The starting design is a 79-residue helical minibinder, and the modelling finds no dependable way to seat it on its target, a bacterial RES domain-containing protein.

Target sequence: MPAFEVTPYHGRGIRIVEAQHRIATNRLAADAVDQALLEALADEVKPPLPDAARHLPWLLASPFRYGLGRPSRYRAADVRPGIFYASEDIETAVTETAYWRLVAFARSPGFVRPRTPTPMSAFSVAVDAPRSIDLTQEPQDRWTHPSDYRETQSLAARARTDEIAAIRAPSARRAGGINLAVLDPAALKPPPRPHSSWAYLATTDGLLATREMSGQAMRFSPANFGLPPFSPARPDDR

Starting binder sequence: MKTKREQYEELEKALRKIFKKLNSKEKTEFLKELLNTLNEIEKEDFAEKFDKWVSSGKKEDKKEAFFNNYLKVIRKRFE

Modelled complex:
Amino acid sequence: MPAFEVTPYHGRGIRIVEAQHRIATNRLAADAVDQALLEALADEVKPPLPDAARHLPWLLASPFRYGLGRPSRYRAADVRPGIFYASEDIETAVTETAYWRLVAFARSPGFVRPRTPTPMSAFSVAVDAPRSIDLTQEPQDRWTHPSDYRETQSLAARARTDEIAAIRAPSARRAGGINLAVLDPAALKPPPRPHSSWAYLATTDGLLATREMSGQAMRFSPANFGLPPFSPARPDDR
Amino acid sequence: MKTKREQYEELEKALRKIFKKLNSKEKTEFLKELLNTLNEIEKEDFAEKFDKWVSSGKKEDKKEAFFNNYLKVIRKRFE
């Protein structure tokens, strides 16, 4: 039993993703049959999307469709559906994505890090969860362990059984930061709205996130998160 | 012995050489065969990557994008 009460949540979540542009393309139909076959092949391997997410635009629906084999803080590797993660402020969202980007660099030590900035787009979305739990009321190491997610995954499994639509939680990556784990797609209220544009640049020592049209910048190192230091970059490696 | 990065790069070069020589129909069949080499987790990873490409509005050729996203998935075997 969670030690916290079930209450409604009303607010906005901020999520940051690699920049995406829907550009209308004039594609000639010269090989339309081959294109349909290719699309059908891709569709055959798509995992199911929960019914509650079918009306959502791709930015909001995608986190509920994908993630098998990749556990997260509130979801074991074999659990469906996925979870929509967001933060209550942009600095926390940036910190969360910077952490995972640094982890990805560490996991691929034989590959050259990107030499150019990665454009990132932050958007916000209304979250209206009739039933939510708030883990921030009594801060505990139990919910913010840097790498052991068993306690939070167990909590989320029980939360799903109790029809909890969202979990409000302290960030393990940014002190004082607040994250949302949205379990029920119905709690997301479209449309997503543009929030801010960022550029992420891999540096010799970590990662620099800069906000476009602003002087704001955030710098991260592996040490900020208890990660091993980078191998030196090799800019002229193939 | 070759590093994992070198092993991947050799595989990538070999697959690109084959892919570039194929005509349009042969490319589609080749891509089908490549997709069938993936296990369930890899197939989902591929679907996510390709779905992101479709949603991005990038202008690269769809067969090339399919192939490139397949390569990103199998690269993880060498990490």

All structures and outcomes here are computed predictions, with no experimental check. Each design makes one replacement in the reference, meaning the best binder so far, which at first is the starting design.

## Design 1: K32I

Binder K32 lies in helix 2 and has no reliable target partner. What happens when branched, nonpolar isoleucine takes its place?

Predicted binding is reduced, and K32 stays. Neither version has a trustworthy placement, so contacts cannot explain the difference.

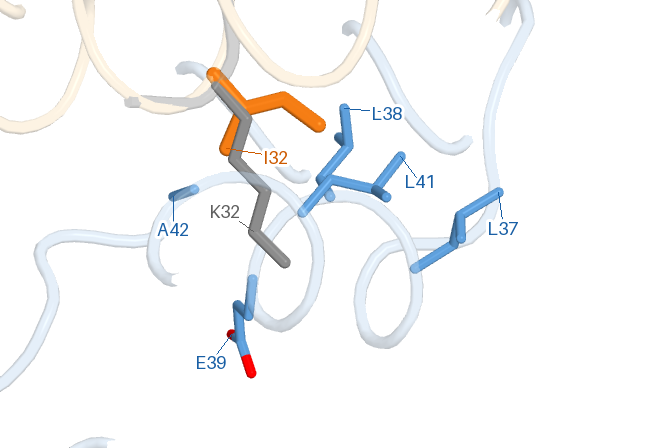
K32I near target L37, L38, E39, L41 and A42, with the old binder laid onto the new pose, the old side chain gray, the new one orange and target residues blue. These views use one predicted model apiece and draw its polar contacts as dashes; the text goes by what most predictions agree on, which may be fewer bonds.

## Design 2: K43W

Binder K43, in helix 3, also has no contacts that can be assigned. How does a large aromatic tryptophan fare here?

The replacement is predicted to destabilize the complex and is set aside. The binder's position remains uncertain despite the added nonpolar surface.

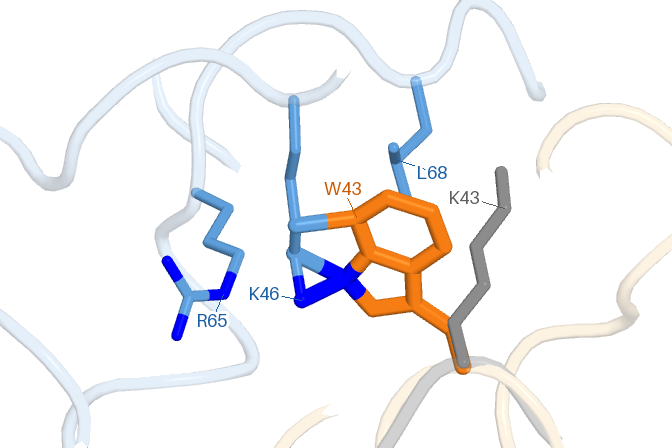
K43W with target K46, R65 and L68, the old binder overlaid on the new pose.

## Design 3: D45A

Alanine removes the negative charge of binder D45, a helix 3 residue with no established partner. Does the complex benefit?

No, predicted binding is reduced, so D45 is kept. Alanine generally suits helices better than aspartate, but the binder still has no settled position and the cause of the decline is unclear.

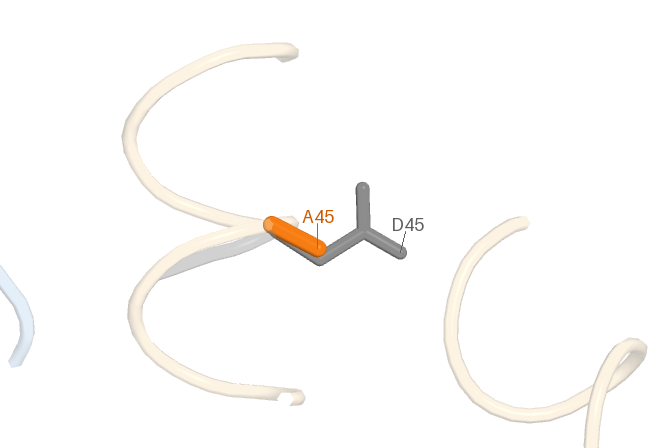
D45A with the old binder overlaid on the new pose and no target residue near enough to draw.

## Design 4: Y8I

In helix 1, binder Y8 has no dependable contacts. What follows from trading its ring and hydroxyl for isoleucine?

The trade is predicted to destabilize the complex, and the reference stands. With the placement still unresolved, no particular interaction can be blamed.

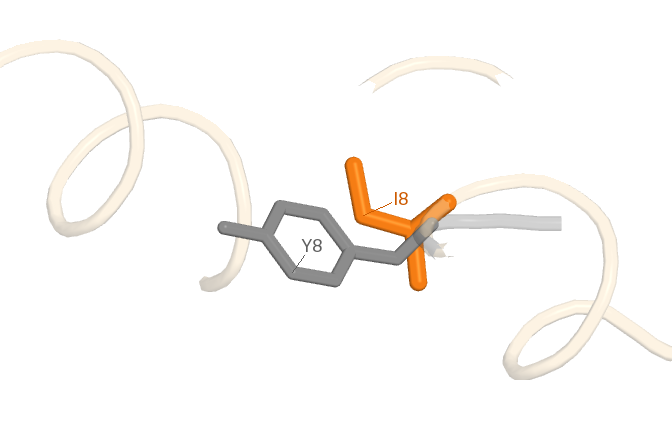
Y8I, the old binder superimposed on the new pose, with no target residue in drawing range.

## Design 5: E79R

Binder E79 ends the chain in a loop, its partners undetermined. What does reversing its charge with arginine do?

It reduces predicted binding, and glutamate is retained. This binder cannot be placed reliably either, which leaves the reason open.

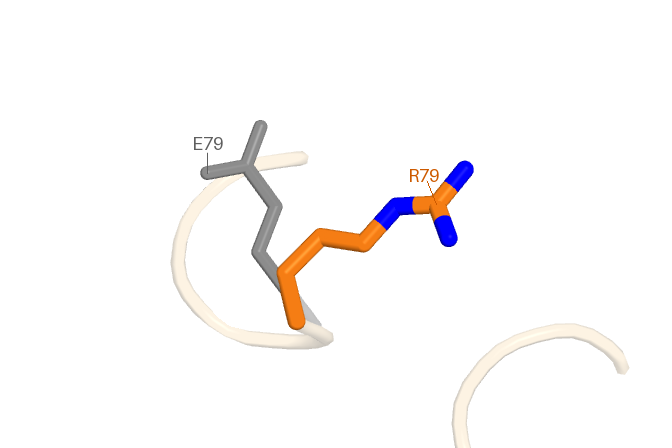
E79R, the old binder laid onto the new pose, with no target residue close enough to show.

## Design 6: I41M

Binder I41 sits in helix 3, with no defined neighbors on the target. Can methionine, also nonpolar but longer and unbranched, stand in for it?

Predicted binding is reduced with methionine, so I41 remains. The model again offers no credible interface from which to read a cause.

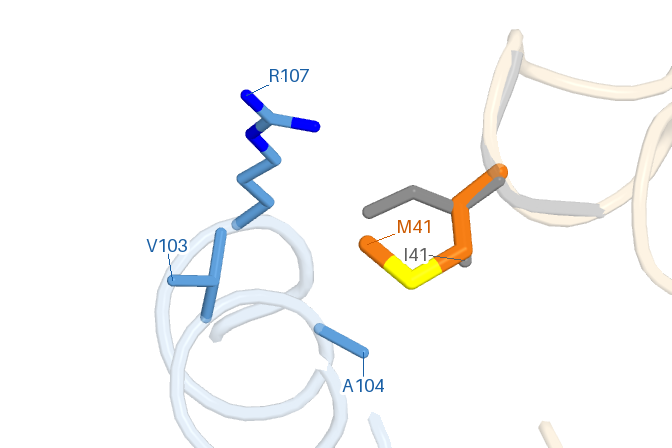
I41M with target V103, A104 and R107, the old binder superimposed on the new pose.

## Design 7: S55H

Farther along helix 3, binder S55 has no assignable contacts. What is the effect of exchanging its small side chain for histidine?

Predicted binding is greatly improved, and this design becomes the reference. The binder now takes a well-defined position, with H55 resting against target W58. Histidine's flat ring probably offers the tryptophan a packing surface that serine cannot, helping to favor one orientation of the binder.

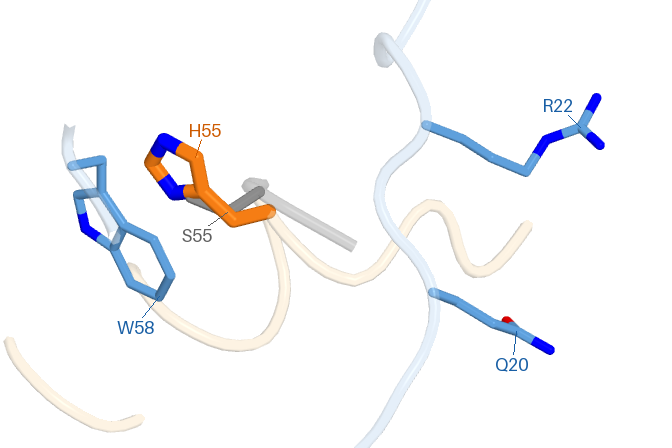
S55H with target Q20, R22 and W58.

## Design 8: T28I

Binder T28, in helix 2, only grazes target D34, L37 and L41. How does isoleucine, similarly branched but larger and without the hydroxyl, compare?

It is predicted to stabilize the complex, and T28I joins S55H in the reference. I28 fits against target D34 and L37, suggesting that a larger nonpolar group better meets this leucine-rich helix. Elsewhere, binder H55 gains a backbone hydrogen bond with target Q20, binder K62 hydrogen-bonds to target Q35, and binder K63 meets target L38.

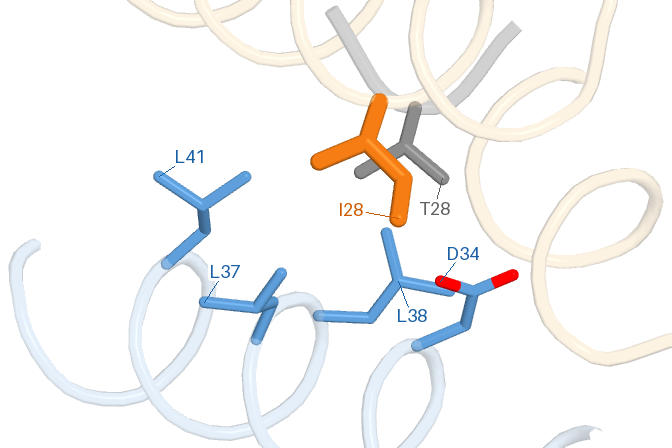
T28I with target D34, L37, L38 and L41.

## Design 9: D51P

Binder D51, in helix 3, nestles among target K46, W58 and Y66, forming a salt bridge with the first and hydrogen bonds with the others. What happens with proline here?

Predicted binding is sharply reduced, and D51 is kept. The binder no longer has a reliable placement. Proline cannot reproduce the carboxylate's polar bonds, and it lacks the backbone NH that a helix needs in mid-course. Either loss could be responsible, and this design does not separate them.

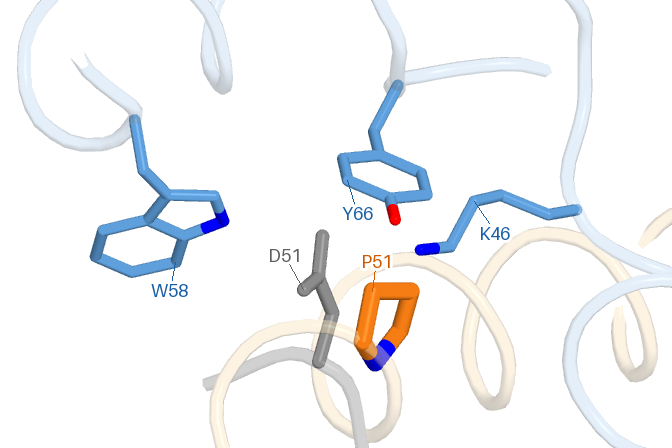
D51P laid onto the earlier design's pose, with target K46, W58 and Y66.

## Design 10: H55N

Binder H55 lies against target W58, hydrogen-bonds to it, and has a backbone hydrogen bond with target Q20. Can asparagine, another hydrogen-bonding residue, fill this helix 3 position?

The replacement is predicted to destabilize the complex severely, so histidine stays. The binder's position becomes uncertain again. Serine and asparagine are both polar, yet neither gives a defined interface here, which suggests that the shape and packing of the histidine ring matter.

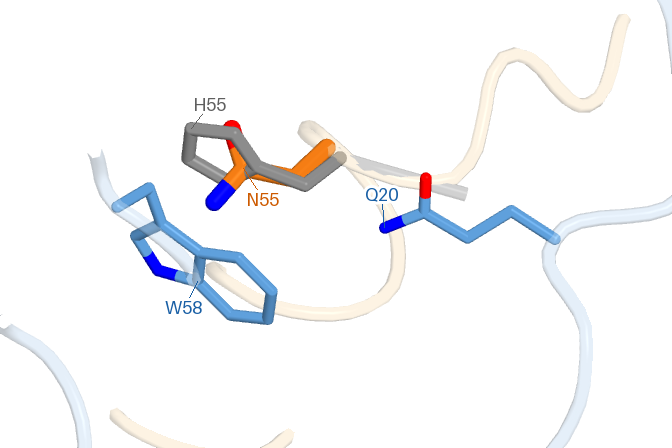
H55N laid onto the earlier design's pose, with target Q20 and W58.

## Design 11: F66L

From helix 4, binder F66 reaches target L38 and L41. What comes of using the smaller, still nonpolar leucine?

Predicted binding is reduced, and the reference keeps F66. L66 touches target L38 but not L41. Binder L35 also loses target V45, and binder H55 loses its hydrogen bonds with target Q20 and W58. The larger ring probably spans the target leucines in a way that steadies the wider interface.

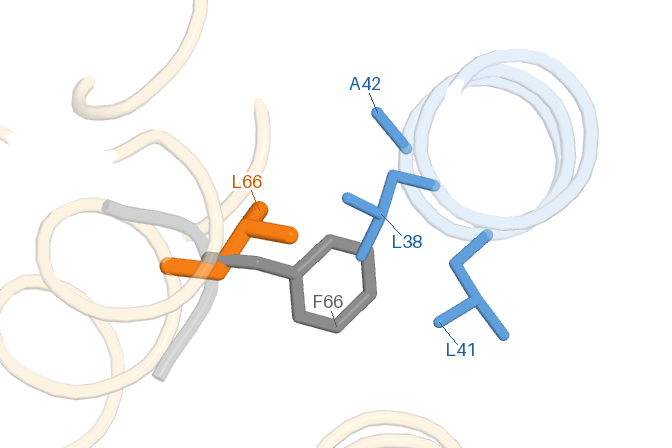
F66L with target L38, L41 and A42.

## Design 12: E29A

Binder E29, in helix 2, makes no consistent contact with the target. Does trimming it to alanine matter?

Predicted binding is essentially unchanged, and the replacement is not carried forward. A29 likewise has no lasting partner, which probably explains the tolerance. The hydrogen bond from binder K62 to target Q35 disappears at no evident cost.

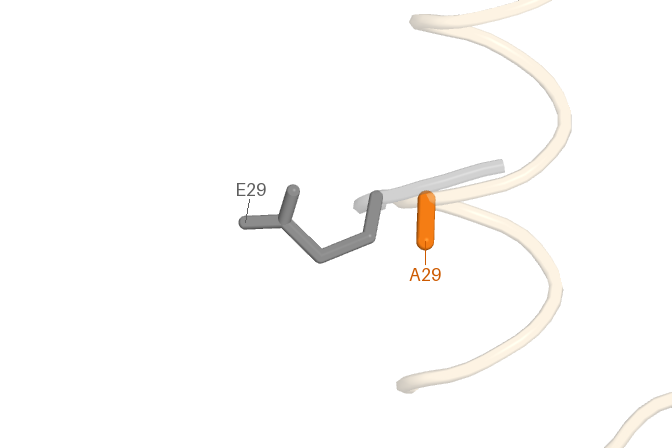
E29A, with no target residue near enough to draw.

## Design 13: K52V

Binder K52, in helix 3, leans on target W58. How does short, uncharged valine do in its place?

Predicted binding stays about the same, and the reference retains K52. V52 still meets target W58, although binder H55 loses its hydrogen bond to that residue. The carbon atoms of either side chain seem sufficient for this contact, with little need for a positive charge.

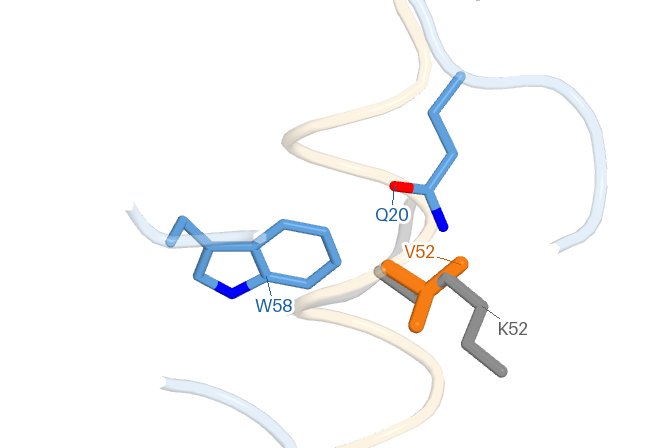
K52V with target Q20 and W58.

## Design 14: I41N

In the current reference, binder I41 in helix 3 sits against target loop residues L68 and G69. What results from asparagine, similar in size but polar?

Asparagine is predicted to destabilize the complex and is not adopted. N41 merely brushes target G69, and hydrogen bonds vanish between binder H55 and target Q20 and between binder K62 and target Q35. An amide is probably a poor match for the target leucine. Methionine also fared worse, so shape may count too, though that comparison involved binders with no settled position.

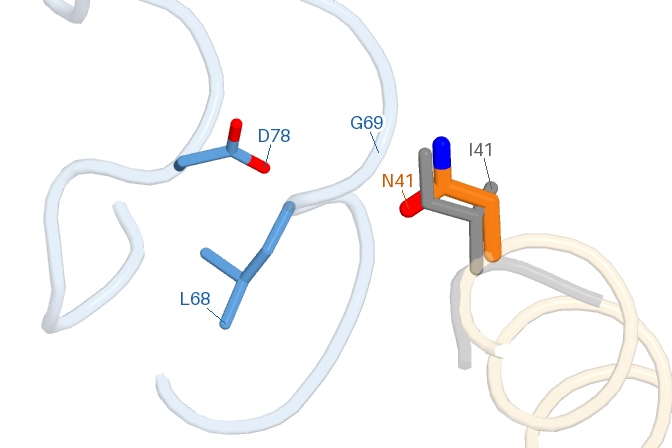
I41N with target L68, G69 and D78.

## Design 15: K62P

At the start of helix 4, binder K62 touches target Q35 and L38, hydrogen-bonds to Q35 and forms a salt bridge with target E39. What happens with proline here?

The replacement is predicted to stabilize the complex greatly, and it enters the reference. P62 lies against target D31 and Q35. Binder F50 now meets target L38 and E39, and binder W53 meets target Q35, while binder F66 loses target L41.

Proline is well suited to a helix's first turn, where its missing NH costs little. Its rigidity and shorter reach may let the binder's aromatic residues settle closer to the target helix, outweighing the lost polar bonds.

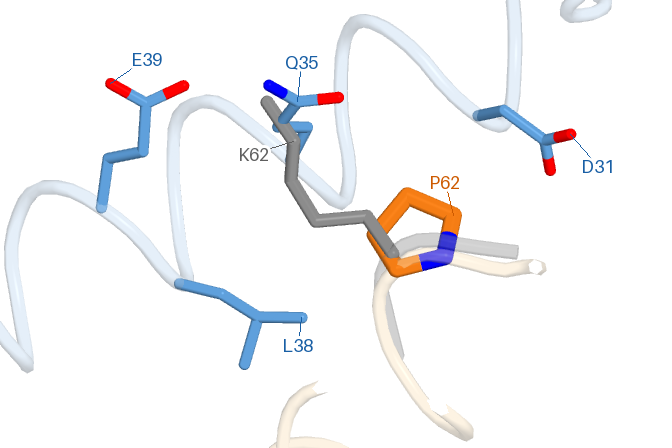
K62P with target D31, Q35, L38 and E39.

## Design 16: K43N

Binder K43, in helix 3, now rests on target V45. What does shorter, neutral asparagine change?

Predicted binding is greatly reduced, so lysine stays. N43 still touches target V45, and the local contacts do not explain the drop. Elsewhere, binder S24 loses its hydrogen bond to target D34, binder D51 its packing with target Y66, and binder H55 its backbone bond with target Q20. The binder may shift as a whole. With tryptophan also unfavorable in the starting design, a slender, flexible side chain may suit this position.

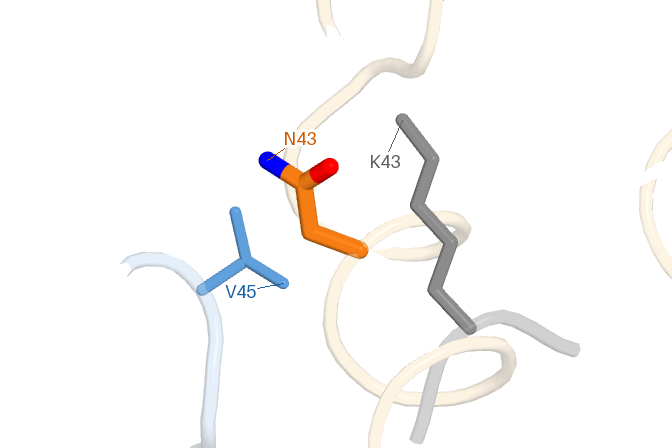
K43N with target V45.

## What this target wants from a binder

The best of the series is design 15, which carries T28I, S55H and K62P. Its predicted binding is greatly improved over the start, and its interface is modelled with confidence.

Final binder sequence: MKTKREQYEELEKALRKIFKKLNSKEKIEFLKELLNTLNEIEKEDFAEKFDKWVHSGKKEDPKEAFFNNYLKVIRKRFE

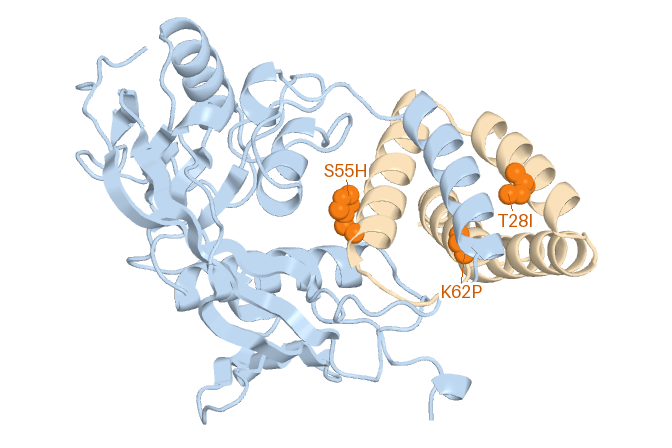
The whole final complex, with the target pale blue, the binder pale orange and the side chains that differ from the start as orange spheres.

The predictions favor an anchor in binder helix 3: a carboxylate at 51 for target K46, W58 and Y66, and a histidine ring at 55 against target W58. Binder E44 and E48 add salt bridges to target R80 and R70 respectively, though no replacement tests them.

Along the target helix from D31 to V45, the predictions favor nonpolar packing, with binder isoleucine at 28, phenylalanine at 66 and a compact proline at 62, accompanied by contacts from binder F50 and W53. They also prefer isoleucine at binder 41, facing target L68 and G69, and lysine at binder 43, beside target V45. In the final complex, binder K32 touches target L41, and binder Y8 and E79 touch target F111, but these positions were varied only before the binder had a defined placement.

Binder positions 29 and 52 tolerate the replacements tried. The changes to avoid, according to the predictions, are proline in place of the anchoring aspartate, small polar residues at binder 55, a smaller side chain at 66, and asparagine at 41 or 43.